# Fitting a nanobody to a DUF4258 protein

A surface that mixes aromatic and aliphatic side chains with charged and polar groups poses a chemical problem: a binder must cover the greasy parts without leaving buried polar atoms short of partners. The target here, a DUF4258 domain-containing protein from Fibrobacteraceae, presents such a surface. All structures and changes in binding described here are predictions, not measurements.

Target sequence: MNIRISDHAKQHMASCSITEQEVRDLFDEKIPVVKAYQSKEYEDCIEILAEISGKYCKIVYSYITNTVTTAFKLRKNQWLKLTK

Starting nanobody: EVQLVESGGGLVQPGGSLRLSCAASGVTFRPLVMGWFRQAPGKGREFVATHFTLGSVSRTNYADSVKGRFTISRDNAGNSVYLQMNSLRAEDTAVYYCLFLFRSTGGYVDNEPYWGQGTQVTVSS

Predicted complex (target, then binder):
Amino acid sequence: MNIRISDHAKQHMASCSITEQEVRDLFDEKIPVVKAYQSKEYEDCIEILAEISGKYCKIVYSYITNTVTTAFKLRKNQWLKLTK
Amino acid sequence: EVQLVESGGGLVQPGGSLRLSCAASGVTFRPLVMGWFRQAPGKGREFVATHFTLGSVSRTNYADSVKGRFTISRDNAGNSVYLQMNSLRAEDTAVYYCLFLFRSTGGYVDNEPYWGQGTQVTVSS
Repeated sequence: MNIRISDHAKQHMASCSITEQEVRDLFDEKIPVVKAYQSKEYEDCIEILAEISGKYCKIVYSYITNTVTTAFKLRKNQWLKLTK
Repeated sequence: EVQLVESGGGLVQPGGSLRLSCAASGVTFRPLVMGWFRQAPGKGREFVATHFTLGSVSRTNYADSVKGRFTISRDNAGNSVYLQMNSLRAEDTAVYYCLFLFRSTGGYVDNEPYWGQGTQVTVSS
């Protein structure tokens, strides 16, 4: 699937050691999605939770622009709270 | 060319029900997102309900204002999405739009959202 990844998302991903290929693999169904839901914080976005290379990650995806707008690592306690 | 045709809008009294339908034609790819949005006069477009599918995860999501009253569903045999609206209120009056985002595979670049033309729902007081 051809997705866009914003420059802001790339910066946050780099700081969390999340690669662009890992994010593309998520949308190509090569990395399992744990949970997904409509964002209350980001308009017209789905928040996707996945474990990527041992990191608990949130990927924020705009379905109106086909763009990953941000992506970052979660702390374990945040992950447990969101994935219950 | 992908085309979305909405139907099922109309005039209804408070407490009544309507069922909206949206059929997509011109595409054979499975949807990543199907959704319903609404726009009341003088307001911005508001999220109502979505159905999201990626890998083994399939989720329905609702705006807090419609939870328990509206139900999104789909027809897996065709590219159709539905919105069952029960216990309608005056504040539900709006133009309702369907949205499809198709999961294109291979070299396609049709991963853009498609919007319906809108169908008017009026809940008279």

Numbering runs sequentially along each chain, not by an antibody scheme. Each design is made from and compared with the parent sequence, meaning the best one so far.

## CDR1 and the base of CDR3

R30T, in CDR1, leaves computed binding about where it was. The arginine forms a salt bridge with target E29, whereas threonine finds no lasting partner. That charge pair seems to add little, perhaps because water serves both charges nearly as well. The parent sequence keeps R30.

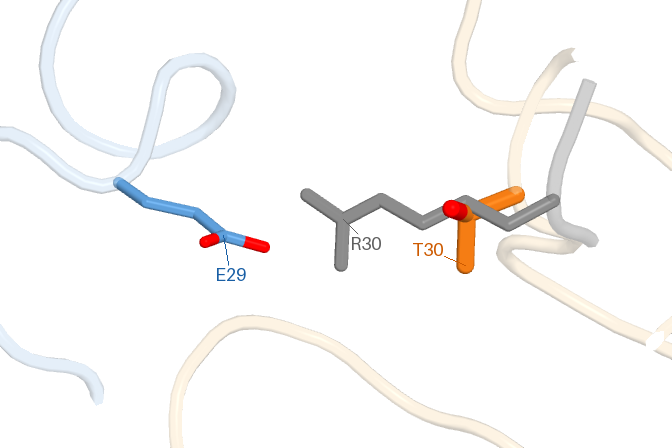
R30T beside target E29, with the old side chain in gray, the new one in orange and the target's residues in blue. These views use one predicted model apiece and draw its polar contacts as dashes; only those that persist from model to model count as bonds in the text.

L101T, in CDR3, gives a far better predicted binder. Leucine rests against target Y61 and Y63. Threonine still meets Y63, reaches target N66 and hydrogen-bonds to Y61. A small polar side chain plausibly suits these tyrosines, which offer hydroxyls as well as rings. Elsewhere, binder P113 gains target T65 and N66, while hydrogen bonds to target Q38 and E29 disappear. L101T is carried forward.

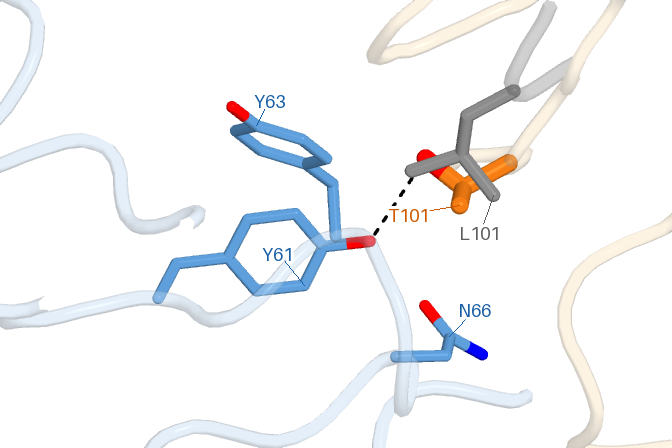
L101T with target Y61, Y63 and N66.

With L99W, computed binding goes down sharply. Leucine touches target Y63 and I64, but tryptophan keeps only Y63, and binder T101 loses its own contact with that ring. The indole is probably too bulky to sit here without disturbing its neighbours, and L99 stays.

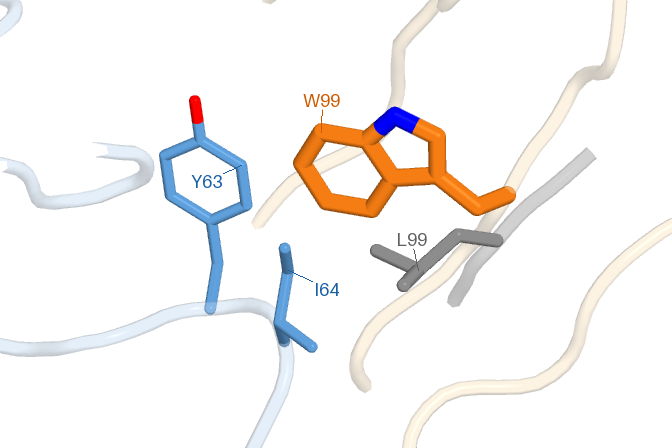
L99W with target Y63 and I64.

## The hydrophobic face under CDR1 and CDR2

Together, L32K, F52K and R59Y are expected to hurt greatly. In the parent sequence, L32 lies against target F27 and Y61, F52 covers target A36, I46 and I48, and R59 grazes target A36 and Y37. The mutant cannot be placed reliably on the target, so its contacts are unknown. Burying lysines on nonpolar surface is a likely cost, though no single mutation can be blamed. None is kept.

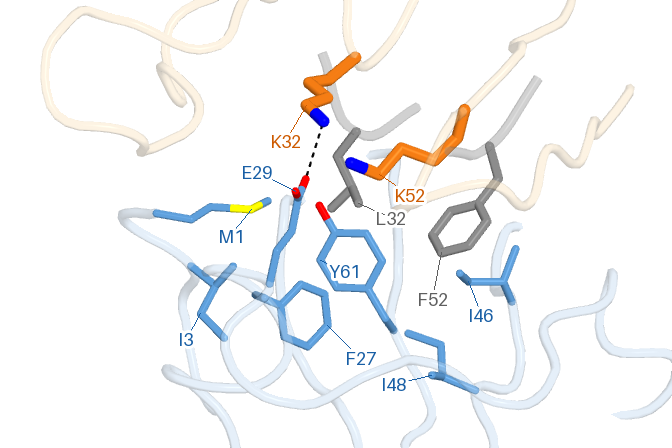
F52K and L32K, with target residues including F27, I46, I48 and Y61.

## The far end of CDR3

Combining T101I, N111S and P113N makes a much poorer predicted binder, which is set aside. Isoleucine cannot form threonine's hydrogen bond to target Y61. Serine loses the contact of N111 with target N2 and its backbone hydrogen bonds to target R4 and N66. Where proline lies along target I64, T65 and N66, asparagine only brushes N66. Any of these losses could contribute.

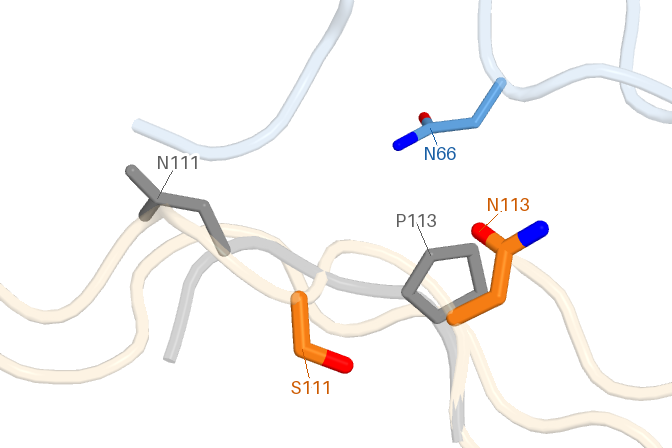
N111S and P113N near target N66, with the old binder laid onto the new pose.

E112S is expected to help. Glutamate's salt bridge with target R4 gives way to a backbone hydrogen bond with the same residue, and serine also touches target N66. Neighbouring binder residues N111 and P113 lose some contacts. A short neutral side chain may let the backbone approach while avoiding the cost of stripping water from a carboxylate. E112S joins the parent sequence.

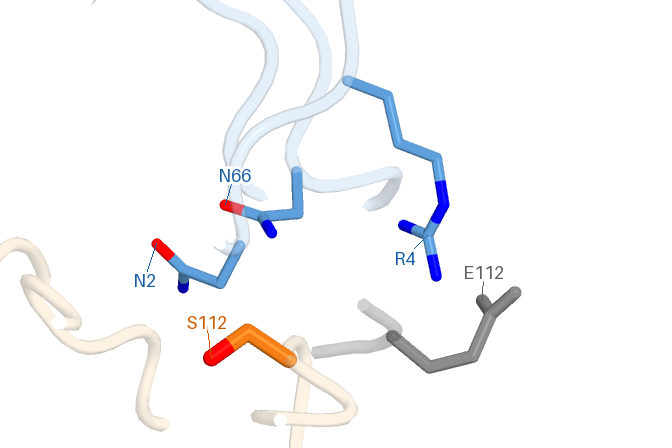
E112S with target N2, R4 and N66.

P113D sends computed binding far down. Aspartate gains a salt bridge with target R4 and touches target N66, but abandons proline's contacts with target I64 and T65. Binder L99 also loses I64. The new charge pair apparently cannot replace the nonpolar fit of proline's ring, or perhaps its restraint on the backbone. Proline remains.

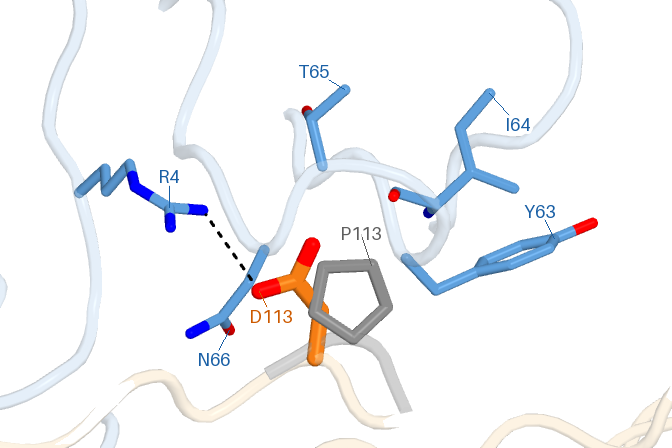
P113D with target R4, I64, T65 and N66.

The design carrying F52H, R59I and P113V is a far poorer predicted binder. Of phenylalanine's partners, target A36, I46 and I48, the more polar histidine retains only I46. Isoleucine meets target A36, and valine covers target I64 and T65 as proline does, adding N66. However, binder S112 loses its backbone hydrogen bond to target R4. Thinner coverage at 52 or a shifted CDR3 backbone could be responsible. The parent sequence is unchanged.

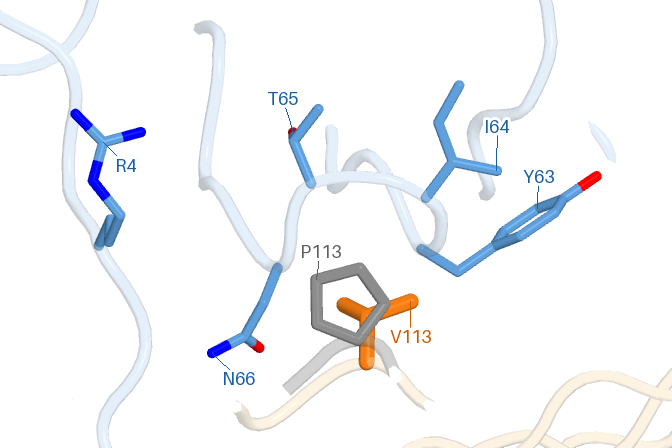
P113V with target R4, I64, T65 and N66.

## CDR2 and the body of CDR3

Computed binding goes up with R59I, F102Y and T105G. Where arginine only skims target A36 and Y37, isoleucine settles against both and reaches target I46. Position 102 exchanges a backbone hydrogen bond to target N2 for glancing contacts, and position 105 loses a faint touch on target D28. Better nonpolar coverage at 59 is an appealing explanation, but R59I is never tested alone and also appears in the previous design. All three mutations are carried forward.

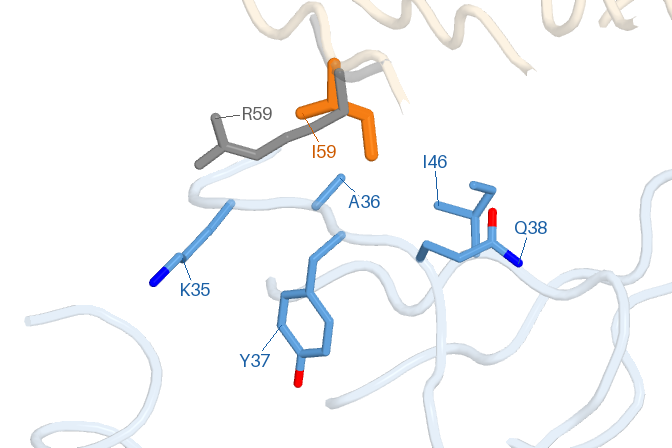
R59I with target A36, Y37 and I46.

T101F is expected to hurt badly. The ring reaches widely, touching target M1 and the stretch from Y63 to N66, but the hydrogen bond to target Y61 is gone, as is the one between binder S112 and target R4. Bulk seems to disrupt this region even as it adds contacts, and threonine is retained.

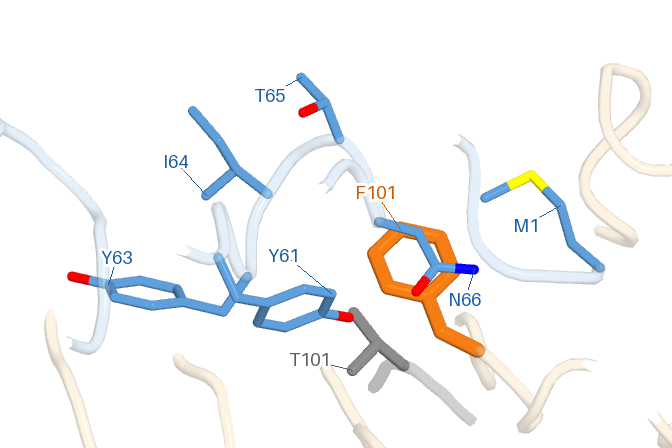
T101F with target M1, Y61 and Y63 through N66.

L32F, R103V and S104K together lower computed binding steeply. Phenylalanine keeps leucine's partners, target F27 and Y61. Valine still touches F27 but lacks arginine's salt bridge to target E29, and lysine gives up serine's hydrogen bond to target D28. Losing these links to the acidic edge may explain the drop, although the mutations are not separated. None is adopted.

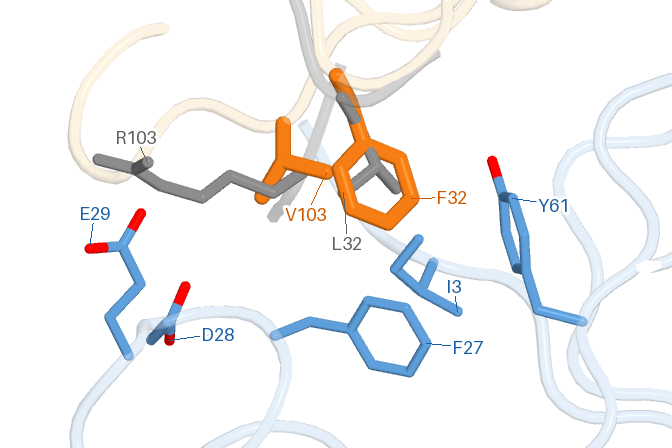
R103V and L32F with target F27, D28, E29 and Y61.

V109A is expected to make little difference. Valine only grazes target N2, while the alanine variant forms a backbone hydrogen bond to it. The contacts do not explain why that bond brings no clear gain. The parent sequence keeps V109.

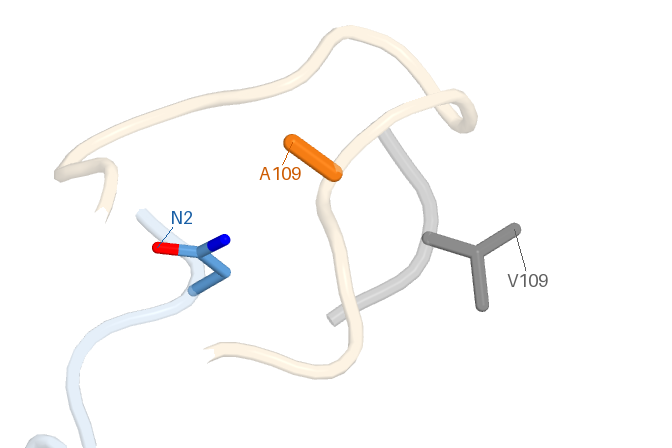
V109A near target N2, with the old binder laid onto the new pose.

T101V yields a poorer predicted binder and is not kept. Valine has nearly threonine's shape, with a methyl replacing the hydroxyl, which makes this an informative comparison. It touches target Y63 and N66 but cannot hydrogen-bond to target Y61, and binder L99 slips off Y63. Together with the leucine and phenylalanine results, this suggests that both small size and the hydroxyl matter.

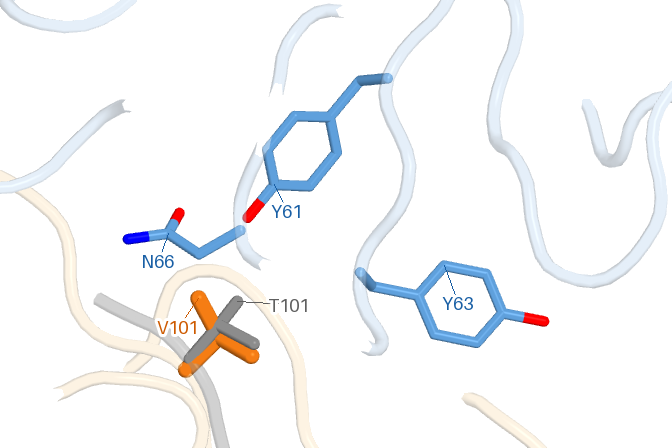
T101V with target Y61, Y63 and N66.

## The target's helix and neighbouring loops

With L32I, L54F and R103H, computed binding falls a long way. Isoleucine preserves the contacts with target F27 and Y61, and phenylalanine adds target L26 to leucine's F27 and V33. Histidine trades the salt bridge with target E29 for hydrogen bonds to target D28 and the backbone of target I3. As in the R103V design, the E29 bridge goes and binder I59 loses target I46, so either loss may matter. The set is discarded.

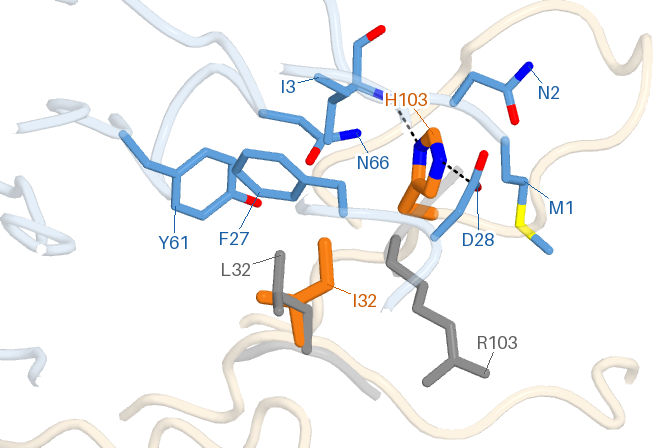
R103H and L32I with target I3, F27, D28 and Y61.

L54S produces a much poorer predicted binder. Leucine spans target F27 and V33, whereas serine reaches only V33. Binder G55 gains a backbone hydrogen bond to target E29, but this seems a poor exchange for nonpolar contact with the aromatic ring. Leucine stays.

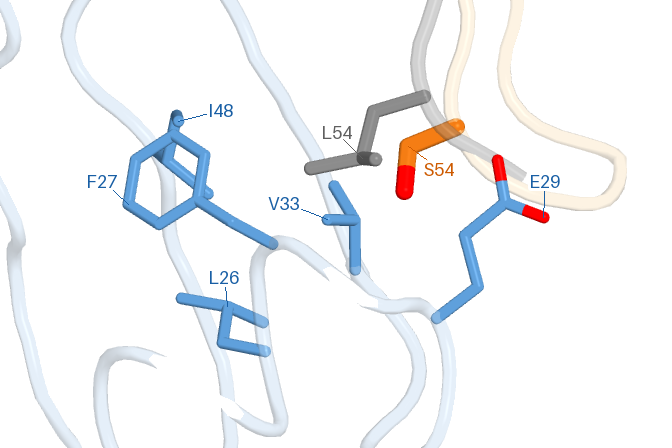
L54S with target F27, E29 and V33.

L99I, D110E and P113K in combination are expected to hurt severely. Isoleucine makes only light contact with target Y63 and I64, where leucine sits closely, and glutamate touches target M1 just as aspartate does. Lysine loses proline's hold on target I64 and T65, while binder S112 lets go of target R4 and N66. The pattern recalls P113D, though position 99 may share the cost. These mutations are left out.

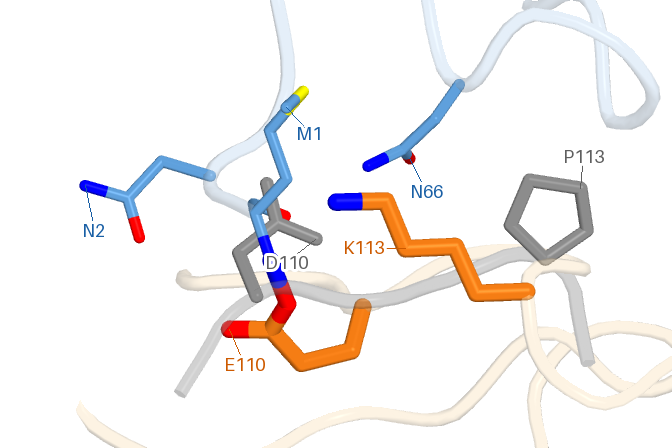
D110E and P113K near target M1, N2 and N66, with the old binder laid onto the new pose.

## The whole interface

The best design overall carries R59I, L101T, F102Y, T105G and E112S. It is a far better predicted binder than the starting nanobody, and its interface is modelled with confidence.

Final nanobody: EVQLVESGGGLVQPGGSLRLSCAASGVTFRPLVMGWFRQAPGKGREFVATHFTLGSVSITNYADSVKGRFTISRDNAGNSVYLQMNSLRAEDTAVYYCLFTYRSGGGYVDNSPYWGQGTQVTVSS

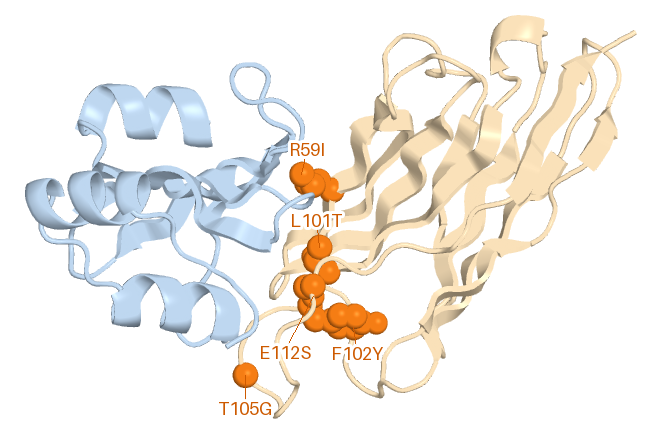
The final complex, with the target in pale blue, the binder in pale orange and the side chains that differ from the start as orange spheres.

The predictions favor well-fitted nonpolar side chains around a few precisely placed polar groups. Single mutations give the firmest guidance: threonine at binder position 101 to hydrogen-bond with target Y61, leucine at 99 against target Y63 and I64, leucine at 54 across target F27 and V33, and serine at 112 followed by proline at 113 beside target R4 and I64 through N66.

Combined mutations lend more tentative support to binder L32 against target F27 and Y61, binder F52 and I59 over the strands around target A36 and I46, and binder R103 and S104 facing target E29 and D28.

The predictions argue against large aromatics at binder positions 99 and 101, against polar or charged replacements on the hydrophobic face, and against removing P113. A salt bridge alone is no reason to choose a residue here: the one at position 30 appears dispensable, serine outperforms the one at 112, and the one gained at 113 accompanies a large loss in computed binding.